Antibody Fv design against bacterial DNA-directed RNA polymerase subunit omega

Target sequence: MKFRSRTEITKKIPNKYDAVMAISNRVKMLVDGKRRLIEEFDENYVKIAMEEIASGALEVEITDKEK

Starting heavy (HC) and light (LC) chains, each numbered sequentially: VH: EVQLVQSGAEVKKPGSSVKVSCKASGGSIYYYLINWVRQAPGQGLEWMGGIFPVLDLTNYAQKFQGRVTITADESTSTAYMELSSLRSEDTAVYFCARMDFALLLAPGIWGQGTMVTVSS VL: QSVLTQPPSASGTPGLRVTISCSGSSSFMGRNDINWYQHLPGTAPKLLIHSNNKRPSGVPDRFSGSKSGTSASLAISGLQSEDEADYYCAALDTSTVKTVFGGGTKLTVL

Co-folded model of the target and the binder:
């Protein structure tokens, strides 16, 4: 599986803290049995989550819960 | 079975630096958040900072900002924590932890700890 | 001032139940999950509870966690002498990706 650079992730999610949390939330969904949004498989769900974000298959909405 | 194996105990003089290593045996650190936590004698657990290598993200506790540097070497699967300008109150056991994304970034694996003693 | 506040000590009787509290601001507790660690000095901390109330594999079911409002709680039922340890609540602050520890509670088994 060809994995995207960090630049492609931060292009979609410029705030790196938000990117960490988006990846974490998606990994939990994959572990809980939700379907992959890409055709490729890898045992490391972080790689899958990052590809889903970078490719645009996963649309991430960042909500600021406190301002 | 991933294990985090830390470098051995160190005795340091005030004003010097220490660099503690944390090697992931049987696994990788690149796709994981690696945190550093210490405990001084008679004190609680204290987060120092962390690194998420795949995003080139490094984060430090304000208390240690300017004195701590956390790095990672993917080719050796090793994270490092360097603390400079050591003081006697930096005497502590230093731990690394690999955080688990499936546990919403709770630590899944801890290193065994590294005792750093700062004495004049 | 600690972001997460724990009593400095607690005690319990073998075979009975003990709870250890952890409190924080409503905003912090509302946006962040609470984890619990068992720590014996000289050893690595052990994760007991993650995501407020979930046990990782290998943790006995006599350990349980909960969170409500500004407070989280670790409960230990069927208390055993080997449960004598320090217990920490902690959270990853999702807004900064920083880990916050409570001050710890020393549990004595009487």
């Amino acid at each position: 599986m060809k994995f995207r650079s960090r630049t492609e992730i931060t292009k979609k999610i410029p705030n790196k803290y938000d990117a960490v949390m988006a990846i974490s939330n998606r990994v939990k969904m994959l572990v809980d049995g939700k379907r992959r949004l890409i055709e490729e498989f890898d045992e490391n769900y972080v790689k899958i989550a990052m590809e889903e974000i970078a490719s645009g298959a996963l649309e991430v909405e960042i909500t600021d819960k406190e301002k | 079975e991933v294990q985090l194996v830390q470098s051995g105990a160190e005795v340091k003089k005030p004003g010097s630096s220490v660099k503690v290593s944390c090697k992931a045996s049987g696994g990788s650190i690149y796709y994981y958040l690696i945190n550093w936590v210490r405990q001084a004698p008679g004190q609680g657990l204290e987060w120092m900072g962390g690194i998420f290598p795949v995003l080139d993200l490094t984060n430090y506790a304000q208390k240690f900002q300017g004195r701590v540097t956390i790095t990672a070497d993917e080719s050796t699967s090793t994270a490092y924590m360097e603390l400079s300008s050591l003081r006697s109150e930096d005497t502590a056991v230093y731990f690394c932890a690999r955080m688990d994304f499936a546990l919403l970034l709770a630590p899944g694996i801890w290193g065994q700890g590294t005792m750093v003693t700062v004495s004049s | 001032q600690s972001v997460l506040t724990q009593p400095p000590s607690a005690s319990g009787t073998p075979g009975l139940r003990v709870t250890i509290s952890c409190s924080g601001s409503s905003s912090f507790m509302g946006r962040n999950d609470i984890n619990w660690y068992q720590h014996l000095p000289g050893t690595a901390p052990k994760l007991l509870i993650h995501s407020n109330n979930k046990r990782p594999s290998g943790v006995p079911d006599r350990f349980s966690g909960s969170k409500s409002g500004t407070s989280a709680s670790l409960a230990i039922s069927g208390l055993q002498s080997e449960d004598e340890a320090d217990y920490y609540c902690a959270a990853l602050d999702t807004s900064t990706v920083k880990t916050v520890f409570g001050g710890g509670t020393k549990l004595t088994v009487l």

Every verdict on binding comes from a predicted interface, so structures and outcomes alike were computed rather than measured.

Round 1. With HC L105W and LC R31K, the predicted interface was about as good as that of the starting design. In CDR-H3, L105 had rested against target M21 and S24. The tryptophan hydrogen-bonded to S24 but left M21, and HC F101 lost its packing with target I23 and S24, so gains and losses may have cancelled. LC position 31 only grazed the target's tail with either side chain. Neither swap was kept.

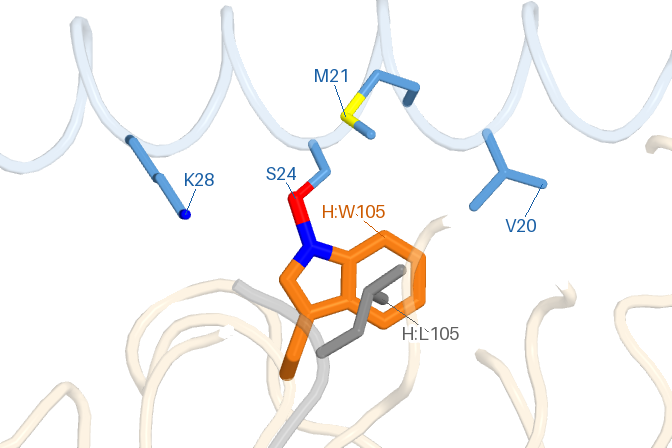
HC L105W near target V20, M21, S24 and K28, with the old side chain gray, the new one orange and target residues blue. In every panel, a dashed line is a polar contact in that particular model; only those that persist from model to model count as bonds in the text.

Round 2. The predicted effect of HC P53S, LC T94K and LC T96S was that binding got neither stronger nor weaker. HC S53 added a backbone hydrogen bond to target R6. In CDR-L3, K94 lay against target M21 as threonine had, probably using its hydrocarbon stem, and position 96 still only brushed target Y17. The starting design stayed in place.

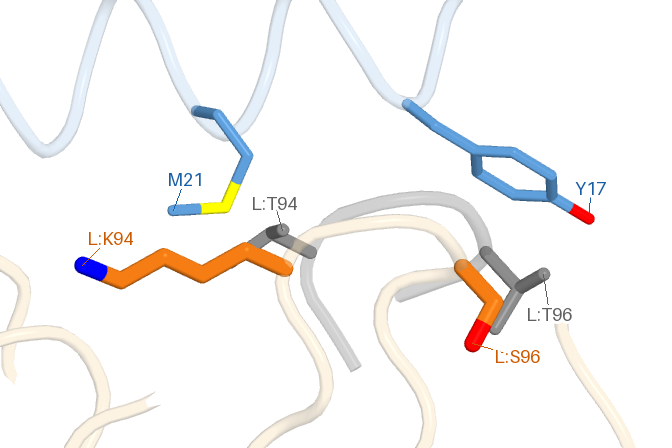
LC T94K and T96S beside target Y17 and M21.

Round 3. When HC V54P, HC L104I and LC N53S were introduced, predicted binding improved. P54 kept valine's contact with target M50 but gave up a backbone hydrogen bond to R6. I104 met target K28 as leucine had, and LC position 53 stayed off the interface. Proline may have stiffened CDR-H2 usefully, but the contacts did not explain the gain. All three swaps were carried forward.

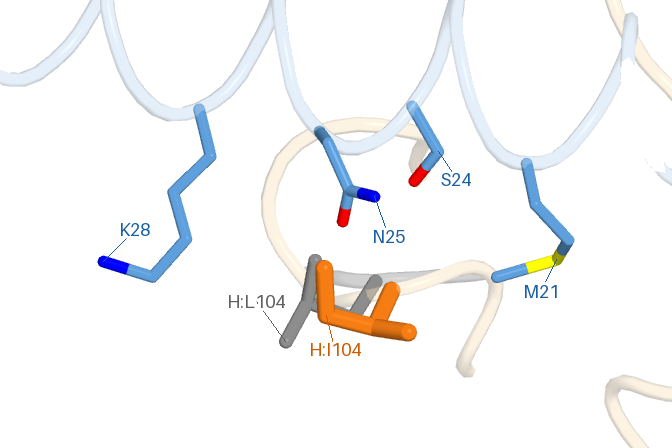
HC L104I with target M21, S24, N25 and K28.

Round 4. For HC Y31Q with LC T96N, predicted affinity rose over the best design so far. In CDR-H1, tyrosine had covered target V46, K47 and M50, whereas the slimmer, polar glutamine met F3, N44 and V46. HC Y30 also reached target F3, and HC L55 gained V20 and I23, although HC F101 lost I23 and V46. LC N96 still only skimmed target Y17. The extra hydrophobic packing may have helped, and both swaps were kept.

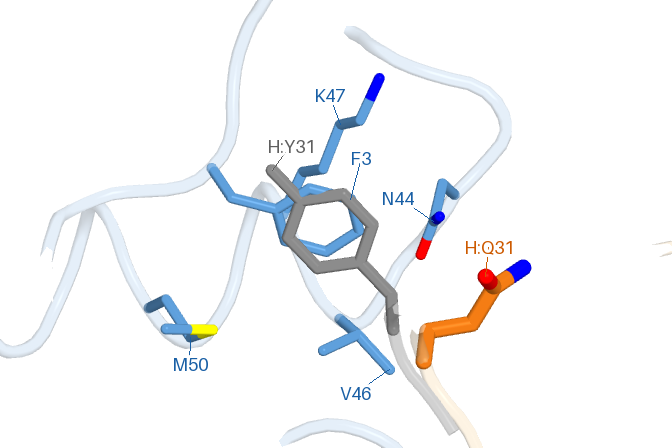
HC Y31Q among target F3, N44, V46, K47 and M50.

Round 5. In terms of predicted binding, HC D56L, HC L57F and LC V97Y were a large step backward. Leucine could not keep the salt bridge that D56 made with target R6. HC F57 extended onto target V20, LC Y97 moved from V20 to M21, and HC N59 lost its hydrogen bond to target Y17. The missing charge pair and crowding by the new rings were both plausible causes. The set was dropped.

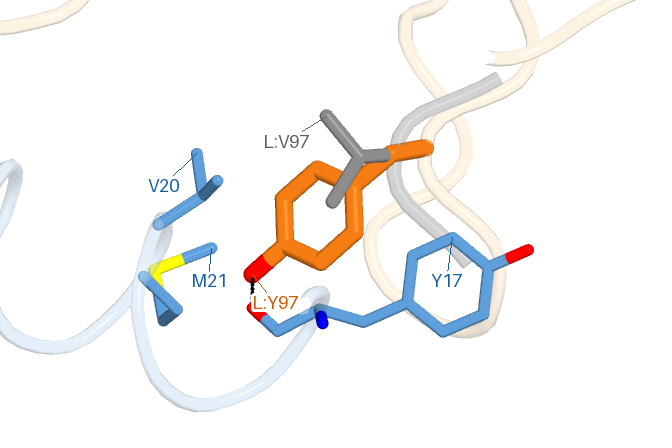
LC V97Y against target Y17, V20 and M21.

Round 6. As for HC Q31Y and LC T94K, the binder ended up with about the same predicted binding as the best design so far. The restored tyrosine returned to target V46, K47 and M50, undoing much of the rearrangement in round 4, while LC K94 kept target M21. This suggested that either residue could serve at HC position 31, and that glutamine alone might not account for the earlier gain. Neither swap was retained.

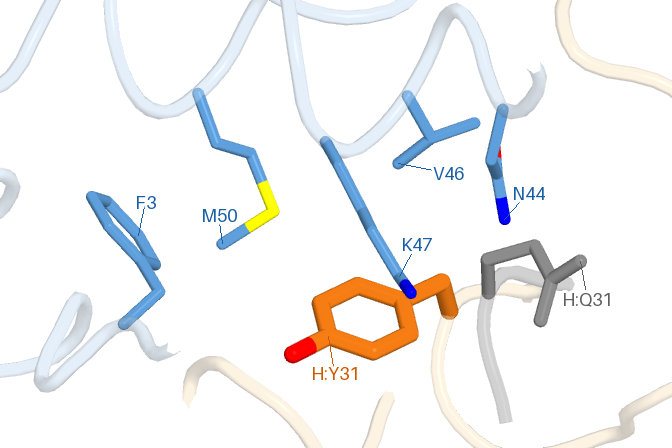
HC Q31Y with target F3, N44, V46, K47 and M50.

Round 7. With LC R31Y, N96L and V97M, the modelled interface was far worse than that of the best design so far. Y31 met target D64 and K65 and hydrogen-bonded to the D64 backbone. L96 remained marginal at target Y17, and M97 added M21 to valine's contacts with Y17 and V20. These added contacts did not explain the decline, though, as in round 5, a larger residue had replaced V97. The swaps were discarded.

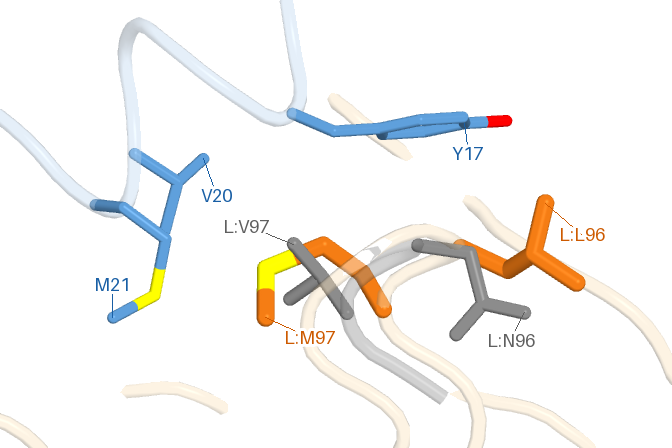
LC V97M and N96L facing target Y17, V20 and M21.

Round 8. The expected effect of HC L55V, HC N59D and LC R31K was much weaker binding. L55 in CDR-H2 had nestled among target R6, I9, A19, V20 and I23, but the shorter valine reached only I9. HC D59 preserved the hydrogen bond to target Y17, and LC K31 lay clear of the target. Underfilling this mostly hydrophobic site was the likeliest cause, and nothing was kept.

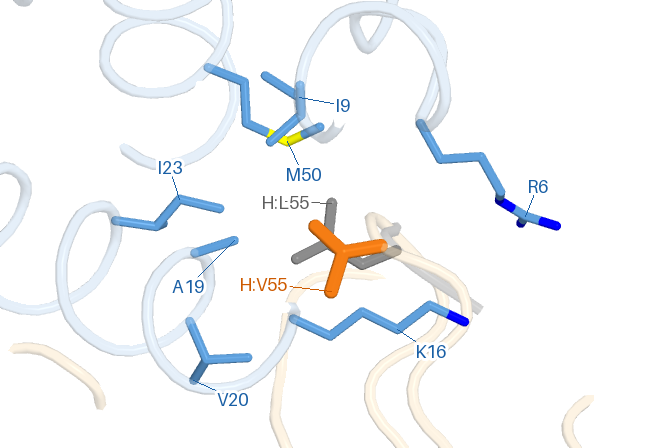
HC L55V amid target R6, I9, K16, A19, V20, I23 and M50.

Round 9. When HC F52S, A102E and L103F were introduced, predicted binding weakened sharply. The F52 ring had covered target V20 and I23, whereas serine hardly reached V20. In CDR-H3, E102 put a charge against the nonpolar target V31, and F103 made no lasting contact. Both the uncovered hydrophobic surface and the mismatched charge could have been costly. The set was rejected.

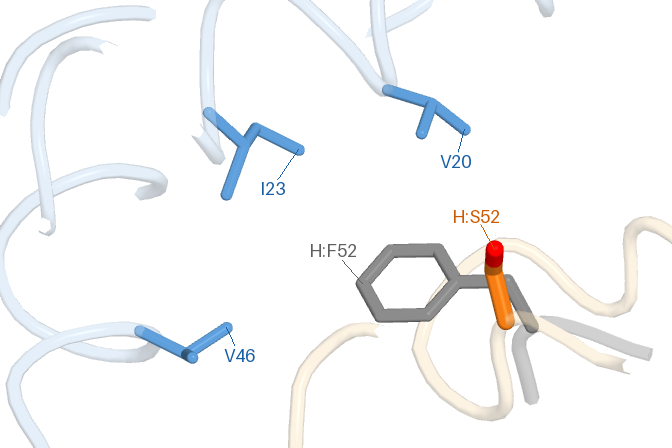
HC F52S opposite target V20, I23 and V46.

Round 10. For HC Q31T, P54I and F101L, predicted affinity fell. T31 held target F3 and V46 but lost N44. I54 kept target M50, touched F3 and made a backbone hydrogen bond to R6. L101 exchanged packing against target S24 for a backbone hydrogen bond, and HC N59 lost its bond to target Y17. The new bonds apparently did not make up for what was removed, and the swaps were dropped.

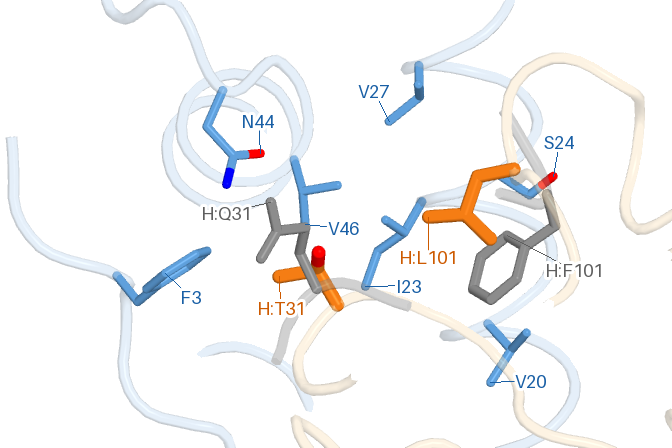
HC F101L and Q31T with target F3, V20, I23, S24, V27, N44 and V46.

Round 11. In terms of predicted binding, HC L55M, HC L103W and LC K98R were an improvement over the best design so far. M55 kept target R6, I9, V20 and I23, though not A19, and its long, flexible side chain may have fitted the site more comfortably. HC W103 and LC R98 stayed off the target, so any contribution was presumably indirect. The HC N59 hydrogen bond to target Y17 disappeared, suggesting it was dispensable. All three were carried forward, with no single swap shown to be responsible.

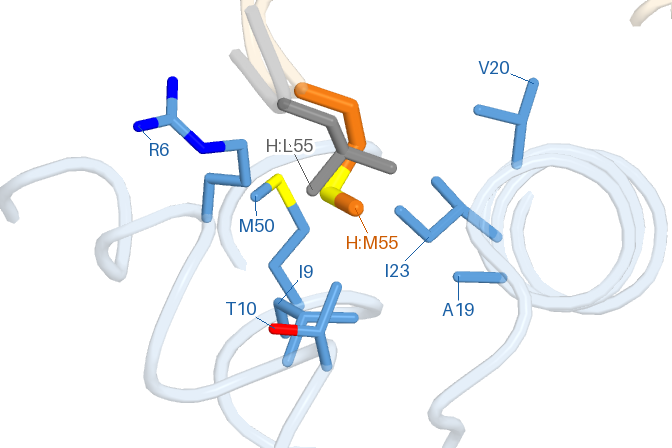
HC L55M surrounded by target R6, I9, T10, A19, V20, I23 and M50.

Round 12. As for HC Y30F, P54K and L105I, the binder ended up binding far worse in the prediction. It shifted on the target, with F30 leaving target F3, I105 moving from M21 to K28, and HC Q31 losing N44 and V46. K54 kept target F3 and M50 and hydrogen-bonded to the R4 backbone. New salt bridges, from LC D33 to target K28 and LC K54 to target D32, apparently could not offset the lost packing. None of the swaps was kept.

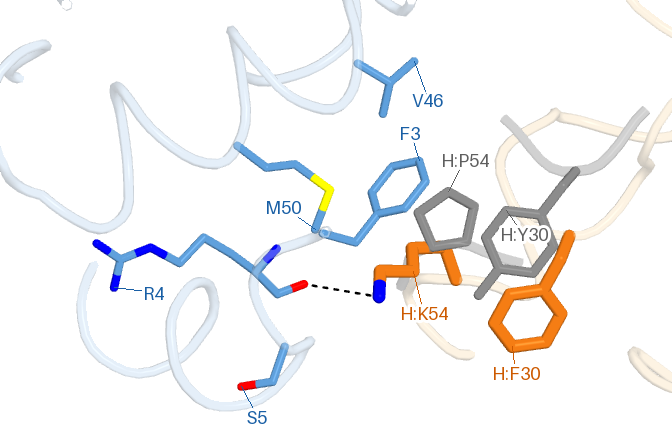
HC P54K and Y30F near target F3, R4, S5, V46 and M50.

Round 13. With HC L57E, LC T94L and LC S95V, the predicted interface was far poorer than that of the best design so far. The binder could not be placed reliably, so the new contacts were unknown. HC L57 had lain against target K16 and Y17, LC T94 against M21, and LC S95 at the fringe of Y17. Glutamate might seem a partner for target K16, but it removed a nonpolar surface from Y17, which may have mattered more. The set was discarded.

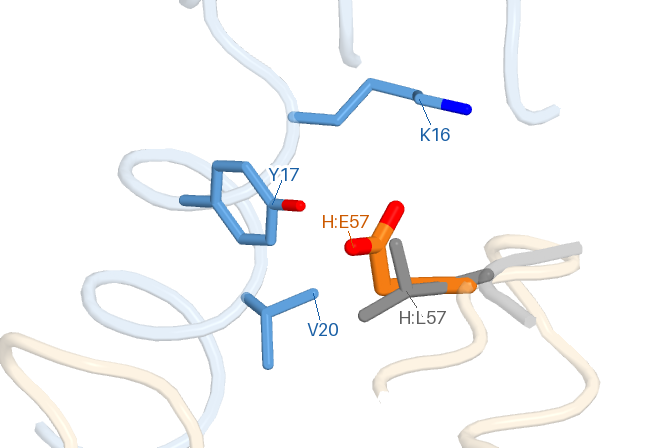
HC L57E with target K16, Y17 and V20.

Round 14. The computed effect of HC F52L, HC N59R and LC S27D was much weaker binding. No dependable arrangement of the complex emerged. HC F52 had covered target V20, while HC N59 and LC S27 had only grazed target Y17 and E66, respectively. Losing the ring, crowding Y17 with arginine, or placing an acid near E66 could each have contributed. All were dropped.

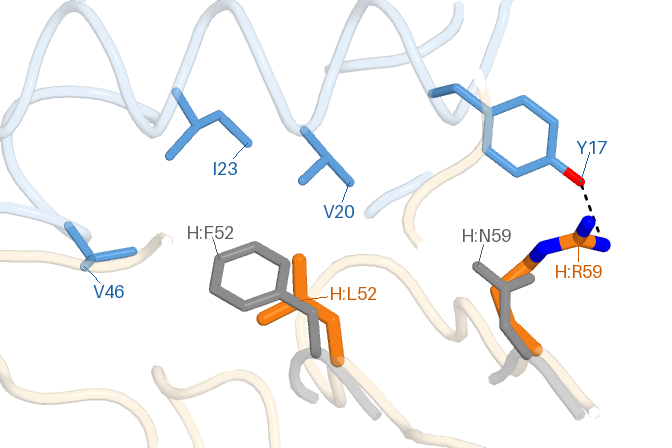
HC F52L and N59R beside target Y17, V20, I23 and V46.

Round 15. When HC D100E and LC D93E were introduced, predicted binding stayed about the same. Both swaps lengthened an acidic CDR3 side chain that made no lasting target contact before or after. LC N96 lost its packing with target Y17 at no apparent cost. The best design so far was retained.

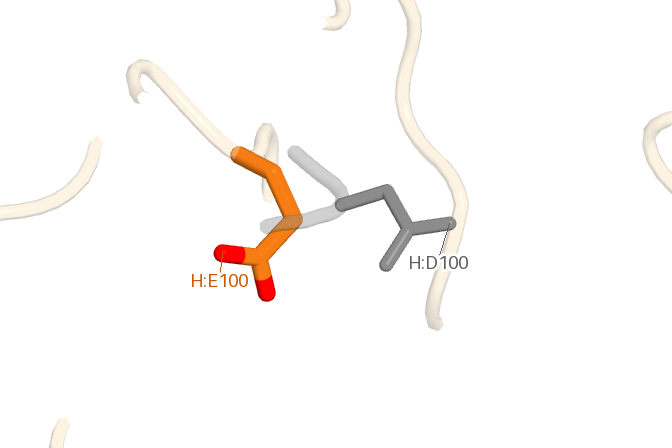
HC D100E, with no target residue close enough to be drawn.

Round 16. For HC Y30F, D56Y and L105D, predicted affinity declined. F30 still met target F3, although HC Q31 no longer did. Y56 lost both the packing and the salt bridge with target R6, while D105 left target M21 to pair with K28. Leaving M21 had been tolerated in round 1, so the broken R6 pairing seemed the stronger suspect. The swaps were not kept.

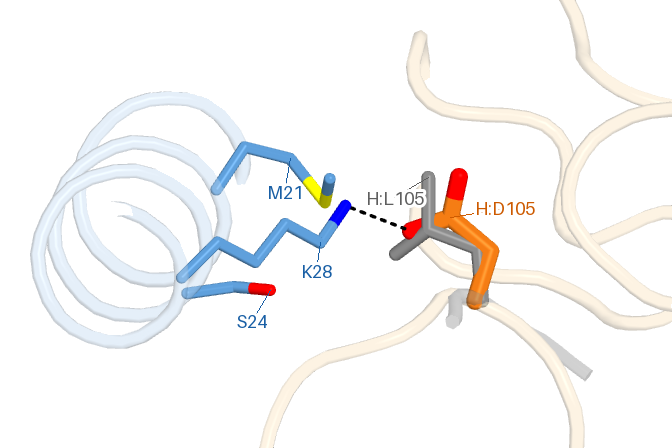
HC L105D with target M21, S24 and K28.

Round 17. In terms of predicted binding, HC Y30L, F52M and P54W were a large step back. W54 spread across target R4, S5, R6, I9, I23 and M50, and M52 kept V20, but the binder moved. L30 lost target F3, HC Q31 lost N44 and V46, and HC M55 lost I9. The bulky tryptophan may have gained its contacts by displacing its neighbours. The set was rejected.

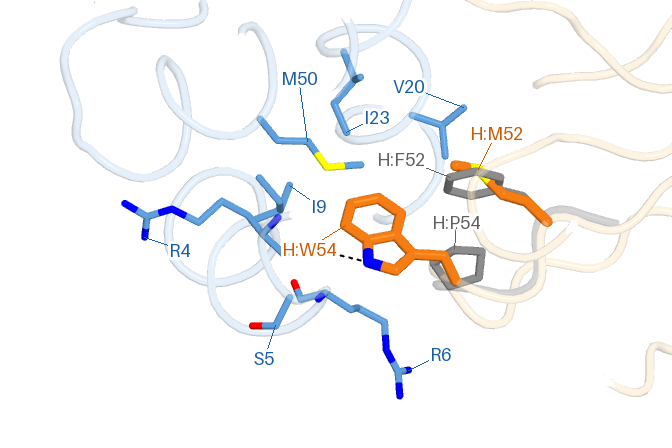
HC P54W and F52M with target R4, S5, R6, I9, V20, I23 and M50, the old binder laid onto the new pose.

Round 18. As for HC Y30L, LC R31S and LC N96I, the binder ended up with weaker predicted binding. HC L30 lost the ring contact with target F3, and HC D56 lost its salt bridge to target R6. LC I96 met target Y17 as asparagine had, and LC position 31 stayed out of contact. The losses at the target's N-terminal end probably explained the result, and nothing was kept.

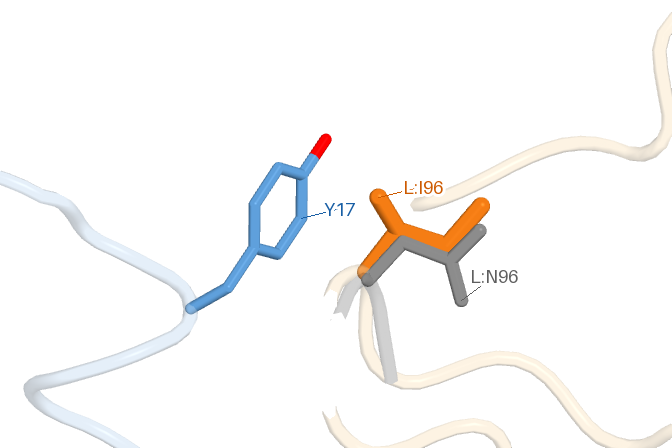
LC N96I next to target Y17.

The best design overall came from round 11, with a confidently modelled interface and far better predicted binding than the start. It carried HC Y31Q, V54P, L55M, L103W and L104I, together with LC N53S, T96N and K98R.

Final sequences: VH: EVQLVQSGAEVKKPGSSVKVSCKASGGSIYQYLINWVRQAPGQGLEWMGGIFPPMDLTNYAQKFQGRVTITADESTSTAYMELSSLRSEDTAVYFCARMDFAWILAPGIWGQGTMVTVSS VL: QSVLTQPPSASGTPGLRVTISCSGSSSFMGRNDINWYQHLPGTAPKLLIHSNSKRPSGVPDRFSGSKSGTSASLAISGLQSEDEADYYCAALDTSNVRTVFGGGTKLTVL

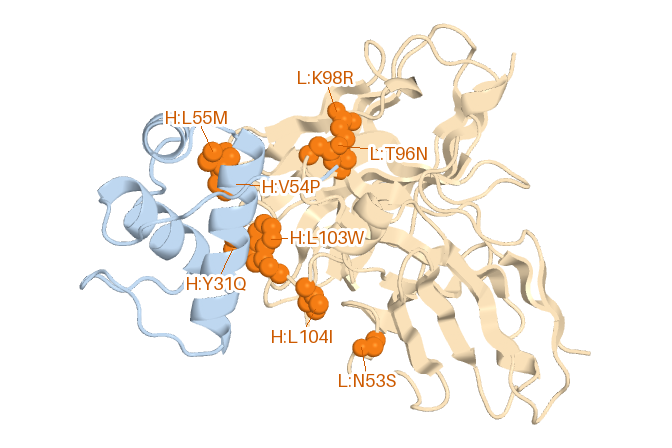
The whole final complex, with the target pale blue, the binder pale orange and side chains that differ from the start as orange spheres.

Because swaps always came in groups, each positional preference was an inference. The predictions favored close hydrophobic packing from CDR-H2 onto the target's helices. That meant methionine or leucine at HC 55 to span target I9, V20 and I23, phenylalanine at HC 52 over V20, leucine at HC 57 against K16 and Y17, and a compact proline at HC 54 against F3 and M50. The favored charge pair was HC D56 with target R6.

Around that core, the predictions favored tyrosine at HC 30 for target F3, glutamine or tyrosine at HC 31 beside V46, and a small nonpolar residue at HC 102 near V31. Target Y17, V20 and M21 were best served by a compact LC V97, flanked by polar LC N96 and T94, with HC L105 also resting on M21.

The changes to avoid, going by the predictions, were shortening HC 55, removing the ring at HC 52 or the acid at HC 56, putting long or bulky residues at HC 54 or LC 97, and replacing nonpolar contact residues with charged ones. Extra hydrogen bonds and salt bridges elsewhere brought no predicted gain when the established packing was disturbed.